Biochemist: The target is a DUF695 domain-containing protein from Nocardioides: MTAKTPYAPVLRTQADVEAAWRHLINPLGWPEPRLWFMFIGRDGVPFPQLGQIEEMPAEIDAEGSENVATMMGQLVGDMGFDRVAFLLCRPGGGSPGASDRRNAAELYAACRAAPVPVEVIHLATDKDFWPMPMDMVSTEVA

The starting binder is a nanobody: QVQLVESGGGLVQVGGSLRLSCVVSGSTPSGFIFGWYRQAPGKRREMVADIIFESYPTYAGSVKGRFTISRDNAKKTSYLQMNNVKPEDTGVYYCRLLTWGQYWGQGTQVTVSS

Modelled complex:
Amino acid sequence: MTAKTPYAPVLRTQADVEAAWRHLINPLGWPEPRLWFMFIGRDGVPFPQLGQIEEMPAEIDAEGSENVATMMGQLVGDMGFDRVAFLLCRPGGGSPGASDRRNAAELYAACRAAPVPVEVIHLATDKDFWPMPMDMVSTEVA
Amino acid sequence: QVQLVESGGGLVQVGGSLRLSCVVSGSTPSGFIFGWYRQAPGKRREMVADIIFESYPTYAGSVKGRFTISRDNAKKTSYLQMNNVKPEDTGVYYCRLLTWGQYWGQGTQVTVSS
Repeated sequence: MTAKTPYAPVLRTQADVEAAWRHLINPLGWPEPRLWFMFIGRDGVPFPQLGQIEEMPAEIDAEGSENVATMMGQLVGDMGFDRVAFLLCRPGGGSPGASDRRNAAELYAACRAAPVPVEVIHLATDKDFWPMPMDMVSTEVA
Repeated sequence: QVQLVESGGGLVQVGGSLRLSCVVSGSTPSGFIFGWYRQAPGKRREMVADIIFESYPTYAGSVKGRFTISRDNAKKTSYLQMNNVKPEDTGVYYCRLLTWGQYWGQGTQVTVSS
């Protein structure tokens, strides 16, 4: 089951992170919302094991976001990662809607408060991947 | 739906060993963190050990080298092997599953006697 050529790109830009998600996460199609996370080392190389949370609520709240950010901060510190990248996944299609942007904003806010260095958050729908940079979503959280 | 059941607690002599188990029942998400926490009377609950993935444990400084956390994902079980126990290890040990929410077991008492 081990891949013959390990996937070990250097992730420097948002486009690199999006390409990594496209490579690692296929096929698309989500029975329910979920969150993937990927740790990135100081050398820009992602840790080879991904994490996943499958029991995501459709609408992220501050308490859940704080729980995730606390967990990410502990792991980044304890294992010596540089930062974390998130992929928010949900059923349906289309570009990021208001609910998608609000969910990303909650997660950004929690990571900022922890703090946890975080990459641009992406959305995976049933059809495609979309970046959700902080400036796109910052107006969704008061 | 998700339930955590700890077992293996009890009385143990100073310097002895004890193995705690935590079995998760119900629908369990992948990518979760198993953890063991403990609480002595009059003190705050503290982290003892966490494990993510199959191979990446972390430990509180007070237990490094004496305790070992492991997991068996096929059995949905986490283990805490406690060796060379000390009186300060006395307390209620809680299994925790961290996903979007937090799930806790009811705890199992460990008492270290001299």

What is the site like?

Structural biologist: On the target, strands and loops present Phe37, Phe39, Phe47 and most of the stretch from Gln49 to Asp61, while helical residues include Asn67, Met71, Gln74, Leu75, Asp78 and Met79. Numbering is sequential along each chain, with no antibody scheme. All structures and outcomes here are computed, and none reflects a measured affinity.

Biochemist: Do Gly31 to Tyr and Leu98 to Ile make the nanobody stickier?

Structural biologist: No, it is predicted to be less sticky. They add an aromatic ring to CDR1 and shift a side-chain branch in CDR3. Neither this candidate nor the starting design docks convincingly, so contacts cannot explain the result. The start remains the incumbent, our best design so far.

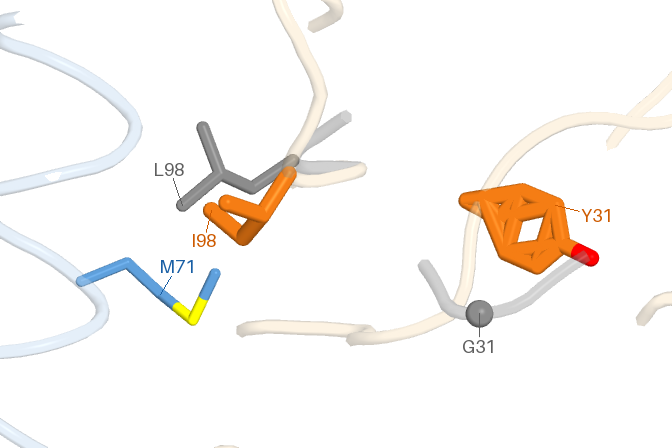
Gly31 to Tyr and Leu98 to Ile with target Met71, the old binder laid onto the new pose, old side chains gray, new ones orange and target residues blue. In every panel, a dashed line is a polar contact in that particular model; some don't hold up in repeat predictions, and the text doesn't count them.

Biochemist: Does Tyr56 to Met strengthen its hold?

Structural biologist: No, predicted binding stays roughly where it was. A flexible thioether replaces a CDR2 ring, but the binder's placement remains uncertain. Tyr56 stays.

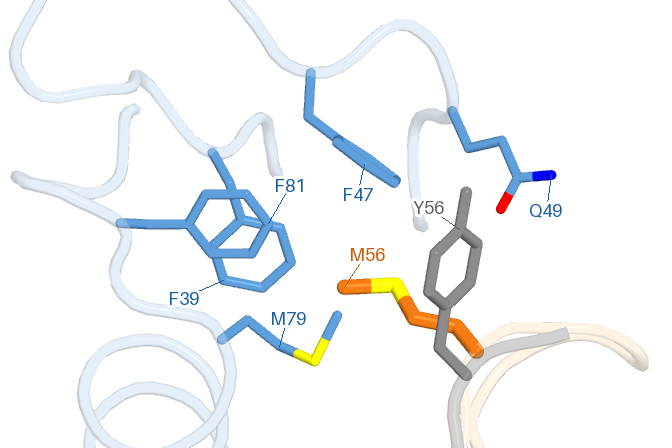
Tyr56 to Met, with target Phe39, Phe47, Gln49, Met79 and Phe81.

Biochemist: Would ordering Phe53 to Tyr with Thr99 to Trp give me a better binder?

Structural biologist: No, expect a worse one. CDR2 gains a hydroxyl and CDR3 a bulky indole. Without a reliable model of either complex, I cannot say why the pair loses. Both are dropped.

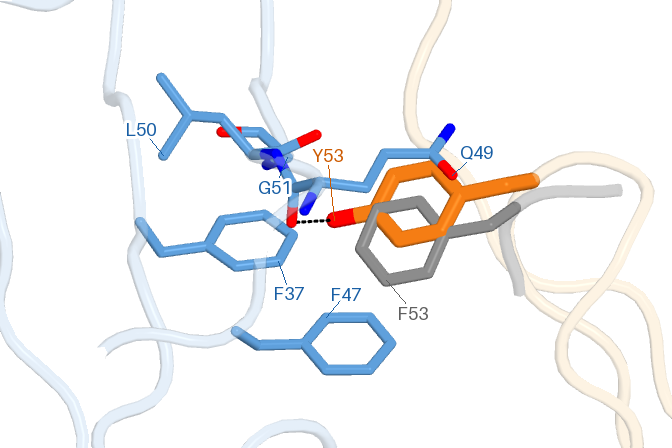
Phe53 to Tyr, with target Phe37, Phe47, Gln49, Leu50 and Gly51.

Biochemist: Rate Thr58 to Asn as a modification.

Structural biologist: Neutral, most likely, according to the prediction. This exchanges small polar side chains in CDR2, with no trustworthy interface to interpret. The incumbent stands.

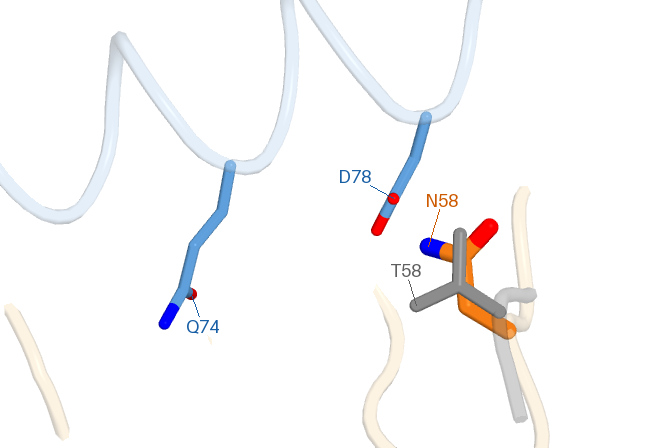
Thr58 to Asn, with target Gln74 and Asp78.

Biochemist: Does Ser30 to Lys disrupt association with the target?

Structural biologist: No, modelled association is essentially unaffected. A long, positive side chain in CDR1 leaves the docking as uncertain as before, so Ser30 stays.

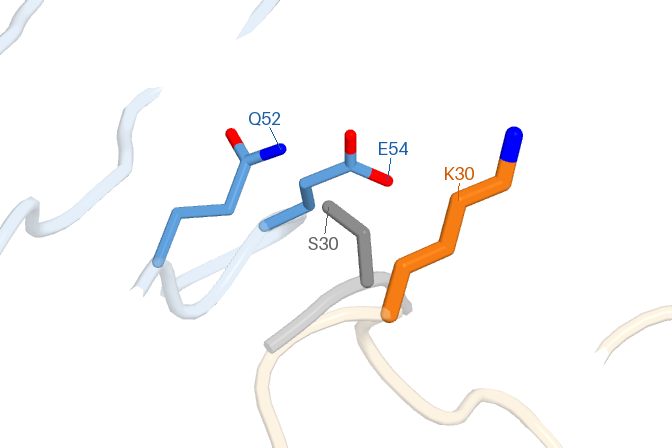
Ser30 to Lys, with target Gln52 and Glu54.

Biochemist: Does the Leu98 to His candidate bind less well than the incumbent?

Structural biologist: No, it is predicted to do about as well. A polar ring replaces a hydrophobic side chain in CDR3, and neither gives a dependable binding geometry. We keep the starting sequence.

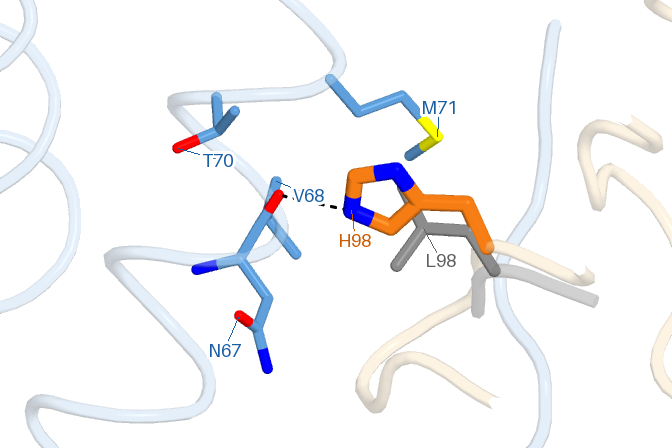
Leu98 to His, with target Asn67, Val68, Thr70 and Met71.

Biochemist: Do Ile33 to Leu and Gln102 to Asp make it stickier?

Structural biologist: Yes, far stickier in the prediction, and a credible complex now emerges. Leu33 in CDR1 rests against the target's helical Met71 and Gln74, while Asp102 in CDR3 only grazes target Asn67. Leucine branches farther from the backbone than isoleucine and may fit that helix better, but neither substitution is tried alone, so the credit belongs to the pair. Both enter the incumbent.

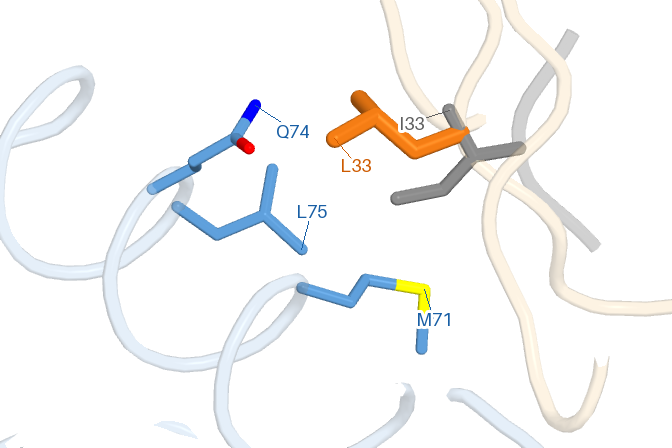
Ile33 to Leu, with target Met71, Gln74 and Leu75.

Biochemist: Does Trp100 to Gln strengthen the hold?

Structural biologist: No, predicted binding gets much weaker. Trp100 in CDR3 nestles among target Ile53, Met56, Pro57, Ile60 and Val68, and its backbone hydrogen-bonds to Asn67. With glutamine, the complex is no longer well defined. Presumably a smaller, polar amide cannot cover this hydrophobic patch as a ring does. The incumbent is unchanged.

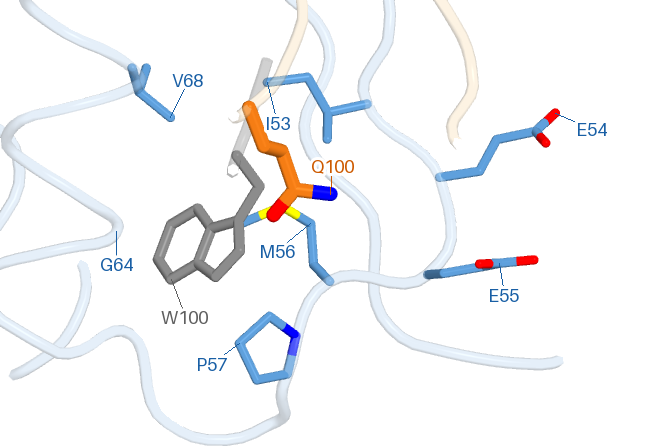
Trp100 to Gln, with target Ile53, Glu54, Glu55, Met56, Pro57, Gly64 and Val68.

Biochemist: Would ordering Ile52 to Leu give me a better binder than I have now?

Structural biologist: Yes, expect a far better one. Ile52 in CDR2 contacts target Phe37 and Leu75; leucine keeps both and reaches Met71 too. The binder's neighbouring Phe53 also gains packing against target Phe39 and Phe47. The two isomers are alike in size and hydrophobicity, so shape probably lets the loop seat more snugly. Leu52 is carried forward.

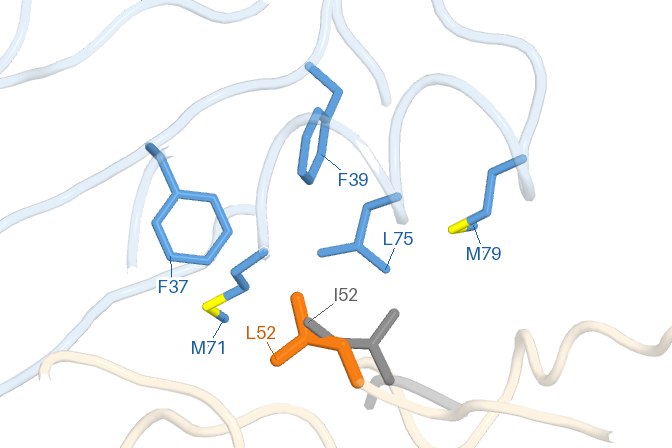
Ile52 to Leu, with target Phe37, Phe39, Met71, Leu75 and Met79.

Biochemist: How do you rate Tyr56 to Ile with Asp102 to Asn?

Structural biologist: Very harmful to predicted binding, most likely. Locally, little changes: Ile56 meets target Phe47 and Met79 as tyrosine does, and residue 102 still just brushes Asn67. Elsewhere, binder Gly31 gains a backbone-to-backbone hydrogen bond with target Gln52, but Ser30 loses its bond to target Glu54, and Leu52 comes away from target Phe37 and Met71. That suggests an unfavorable shift across the interface, which either substitution could cause. Neither is kept.

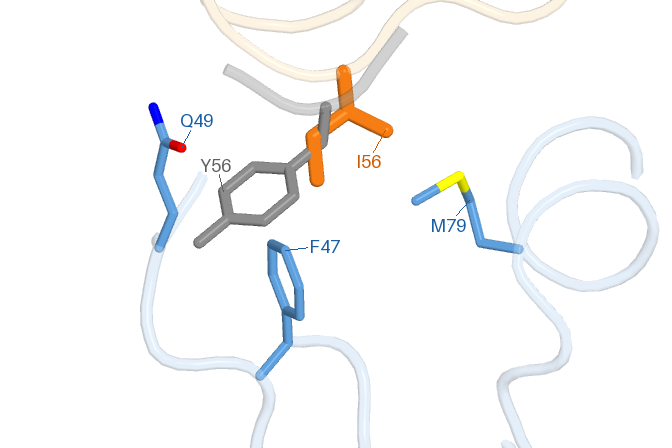
Tyr56 to Ile, with target Phe47, Gln49 and Met79.

Biochemist: Do Phe32 to Gly and Trp100 to Tyr disrupt association?

Structural biologist: No, modelled association is promoted. Residue 32 in CDR1 makes only glancing contact with target Met71 either way. Tyr100 gives up tryptophan's contacts with target Leu35, Ile53 and Val68, but keeps Met56, Pro57, Ile60, Gly64 and the backbone bond to Asn67. It adds hydrogen bonds to both the side chain and backbone of target Asp61.

A ring with a hydroxyl plausibly suits a hydrophobic patch with a polar rim, although the glycine may contribute as well. The pair joins the incumbent, even though binder Leu52 loses its contact with target Met71.

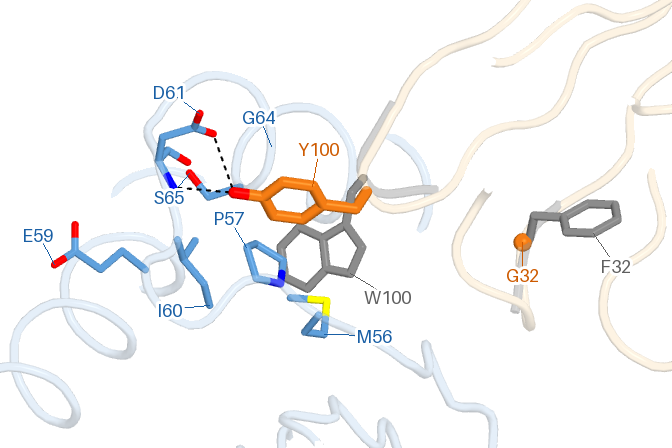
Trp100 to Tyr and Phe32 to Gly, with target Met56, Pro57, Glu59, Ile60, Asp61, Gly64 and Ser65.

Biochemist: Does the candidate with Tyr56 to His and Gly101 to Arg bind less well?

Structural biologist: No, about as well, as computed. His56 retains target Phe47 and Met79 but loses Gln49. Where Gly101 in CDR3 skims target Asn67, arginine forms salt bridges with Asp61 and Glu63. Binder Phe53 also gains target Met79, and Ser55 bonds to target Gln49. However, Leu33 loses target Leu75, and framework Tyr37 loses its hydrogen bond to target Gln74. Gains and losses seem to cancel, and the incumbent stays.

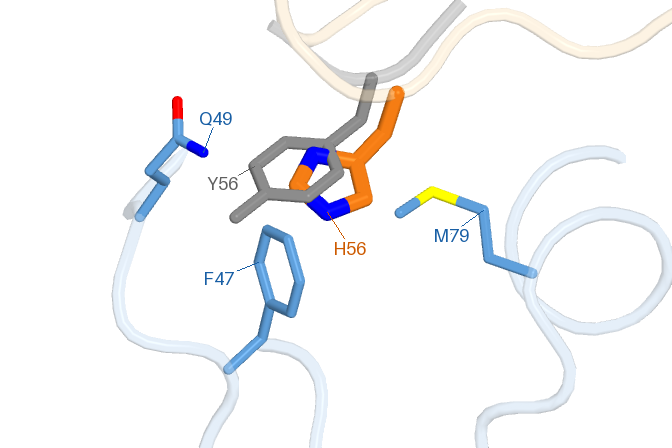
Tyr56 to His, with target Phe47, Gln49 and Met79.

Biochemist: Does Gly101 to Tyr make the binder stickier?

Structural biologist: No, it is predicted to be far less sticky. Like glycine, tyrosine hardly engages target Asn67, and it only brushes Glu55 and Pro57. Binder Tyr100 gains target Val68, but Ser30, Leu33 and Tyr37 lose their respective target partners, Glu54, Leu75 and Gln74. Arginine is tolerated in the previous candidate, so size alone is an unlikely explanation. Perhaps both disturb the fit, and tyrosine offers no salt bridges in return. Gly101 stays.

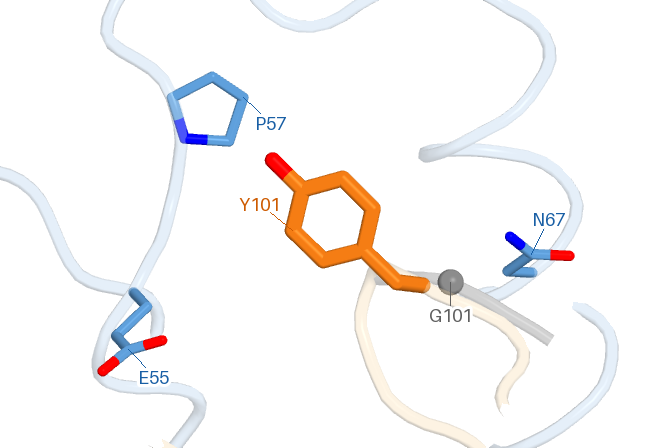
Gly101 to Tyr, with target Glu55, Pro57 and Asn67.

Biochemist: Do Ser30 to Tyr and Ser55 to Asp strengthen the hold?

Structural biologist: No, predicted binding stays roughly level. Residue 30 trades its hydrogen bond to target Glu54 for faint contact with Gln52, Ile53 and Glu54. Ser55 in CDR2 scarcely reaches target Gln49, and aspartate finds no consistent partner. Binder Phe53 gains target Met79, while Tyr37 and Tyr56 lose target Gln74 and Gln49, respectively. Both serines appear replaceable, at least together, but the incumbent keeps them.

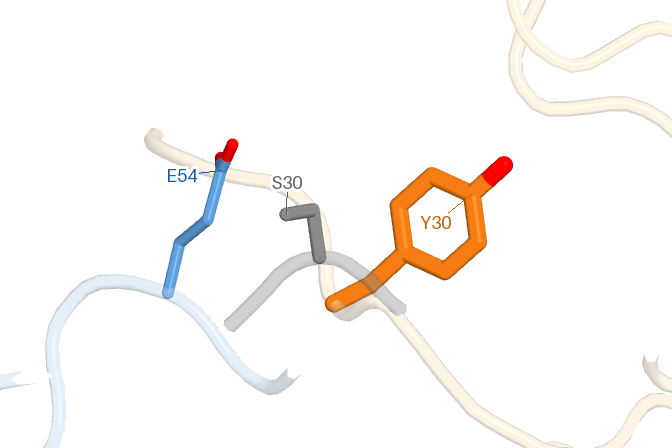
Ser30 to Tyr, with target Glu54.

Biochemist: Would ordering Asp50 to Trp give me a better binder?

Structural biologist: No, expect a worse one. Asp50 in CDR2 sits close to target Asp78, a potentially repulsive pairing. Tryptophan removes that charge, lies against Gln74 and Asp78, and hydrogen-bonds to Asp78. Yet binder Ser30, Leu33 and Tyr37 again lose target Glu54, Leu75 and Gln74. The indole may buy its local contacts by displacing the surrounding interface. Asp50 stays.

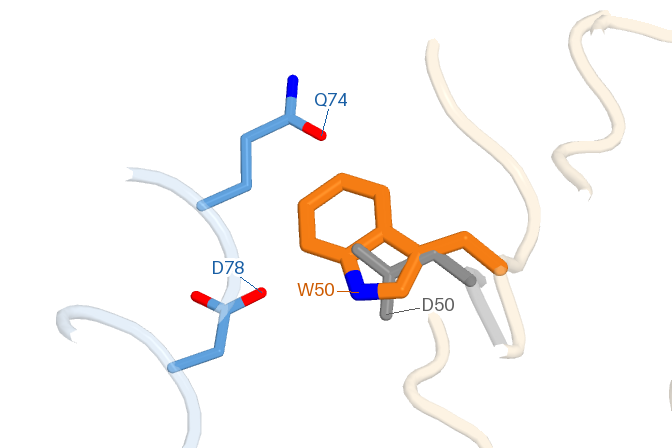
Asp50 to Trp, with target Gln74 and Asp78.

Biochemist: Which design is best overall?

Structural biologist: The incumbent carrying Phe32 to Gly, Ile33 to Leu, Ile52 to Leu, Trp100 to Tyr and Gln102 to Asp. It has a confidently modelled interface and is predicted to bind far better than the start.

Its sequence is: QVQLVESGGGLVQVGGSLRLSCVVSGSTPSGGLFGWYRQAPGKRREMVADILFESYPTYAGSVKGRFTISRDNAKKTSYLQMNNVKPEDTGVYYCRLLTYGDYWGQGTQVTVSS

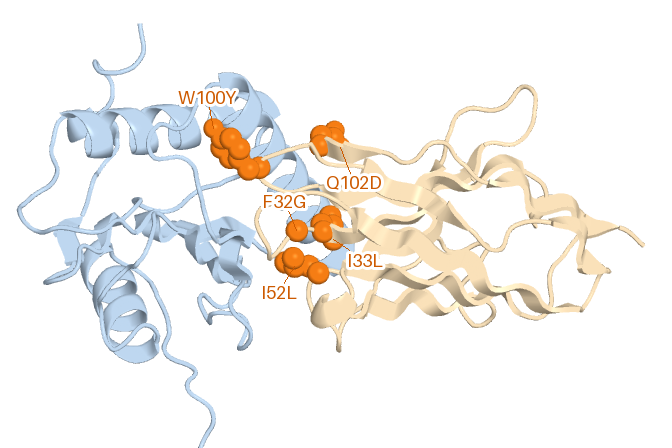
The whole final complex, with the target pale blue, the binder pale orange and side chains that differ from the start as orange spheres.

Biochemist: So what does this target want from a binder?

Structural biologist: The predictions favor well-shaped hydrophobic packing edged with hydrogen bonds. Binder position 100 suits an aromatic ring against target Met56, Pro57 and Ile60, with tyrosine also bonding to Asp61. At 52, leucine is favored over isoleucine against target Phe37 and Leu75. Leu33, which arrives together with Asp102, joins Leu98 on the target helix around Met71, while the binder's aromatic Phe53 and Tyr56 cover the area around target Phe47. For polar support, binder Tyr37 and Arg96 bond to target Gln74, Thr58 to target Asp78, and Ser30 to target Glu54.

The predictions disfavor glutamine at 100, tyrosine at 101, tryptophan at 50, and Ile56 combined with Asn102. More broadly, they argue against adding bulk whose new contacts come at the expense of the existing fit.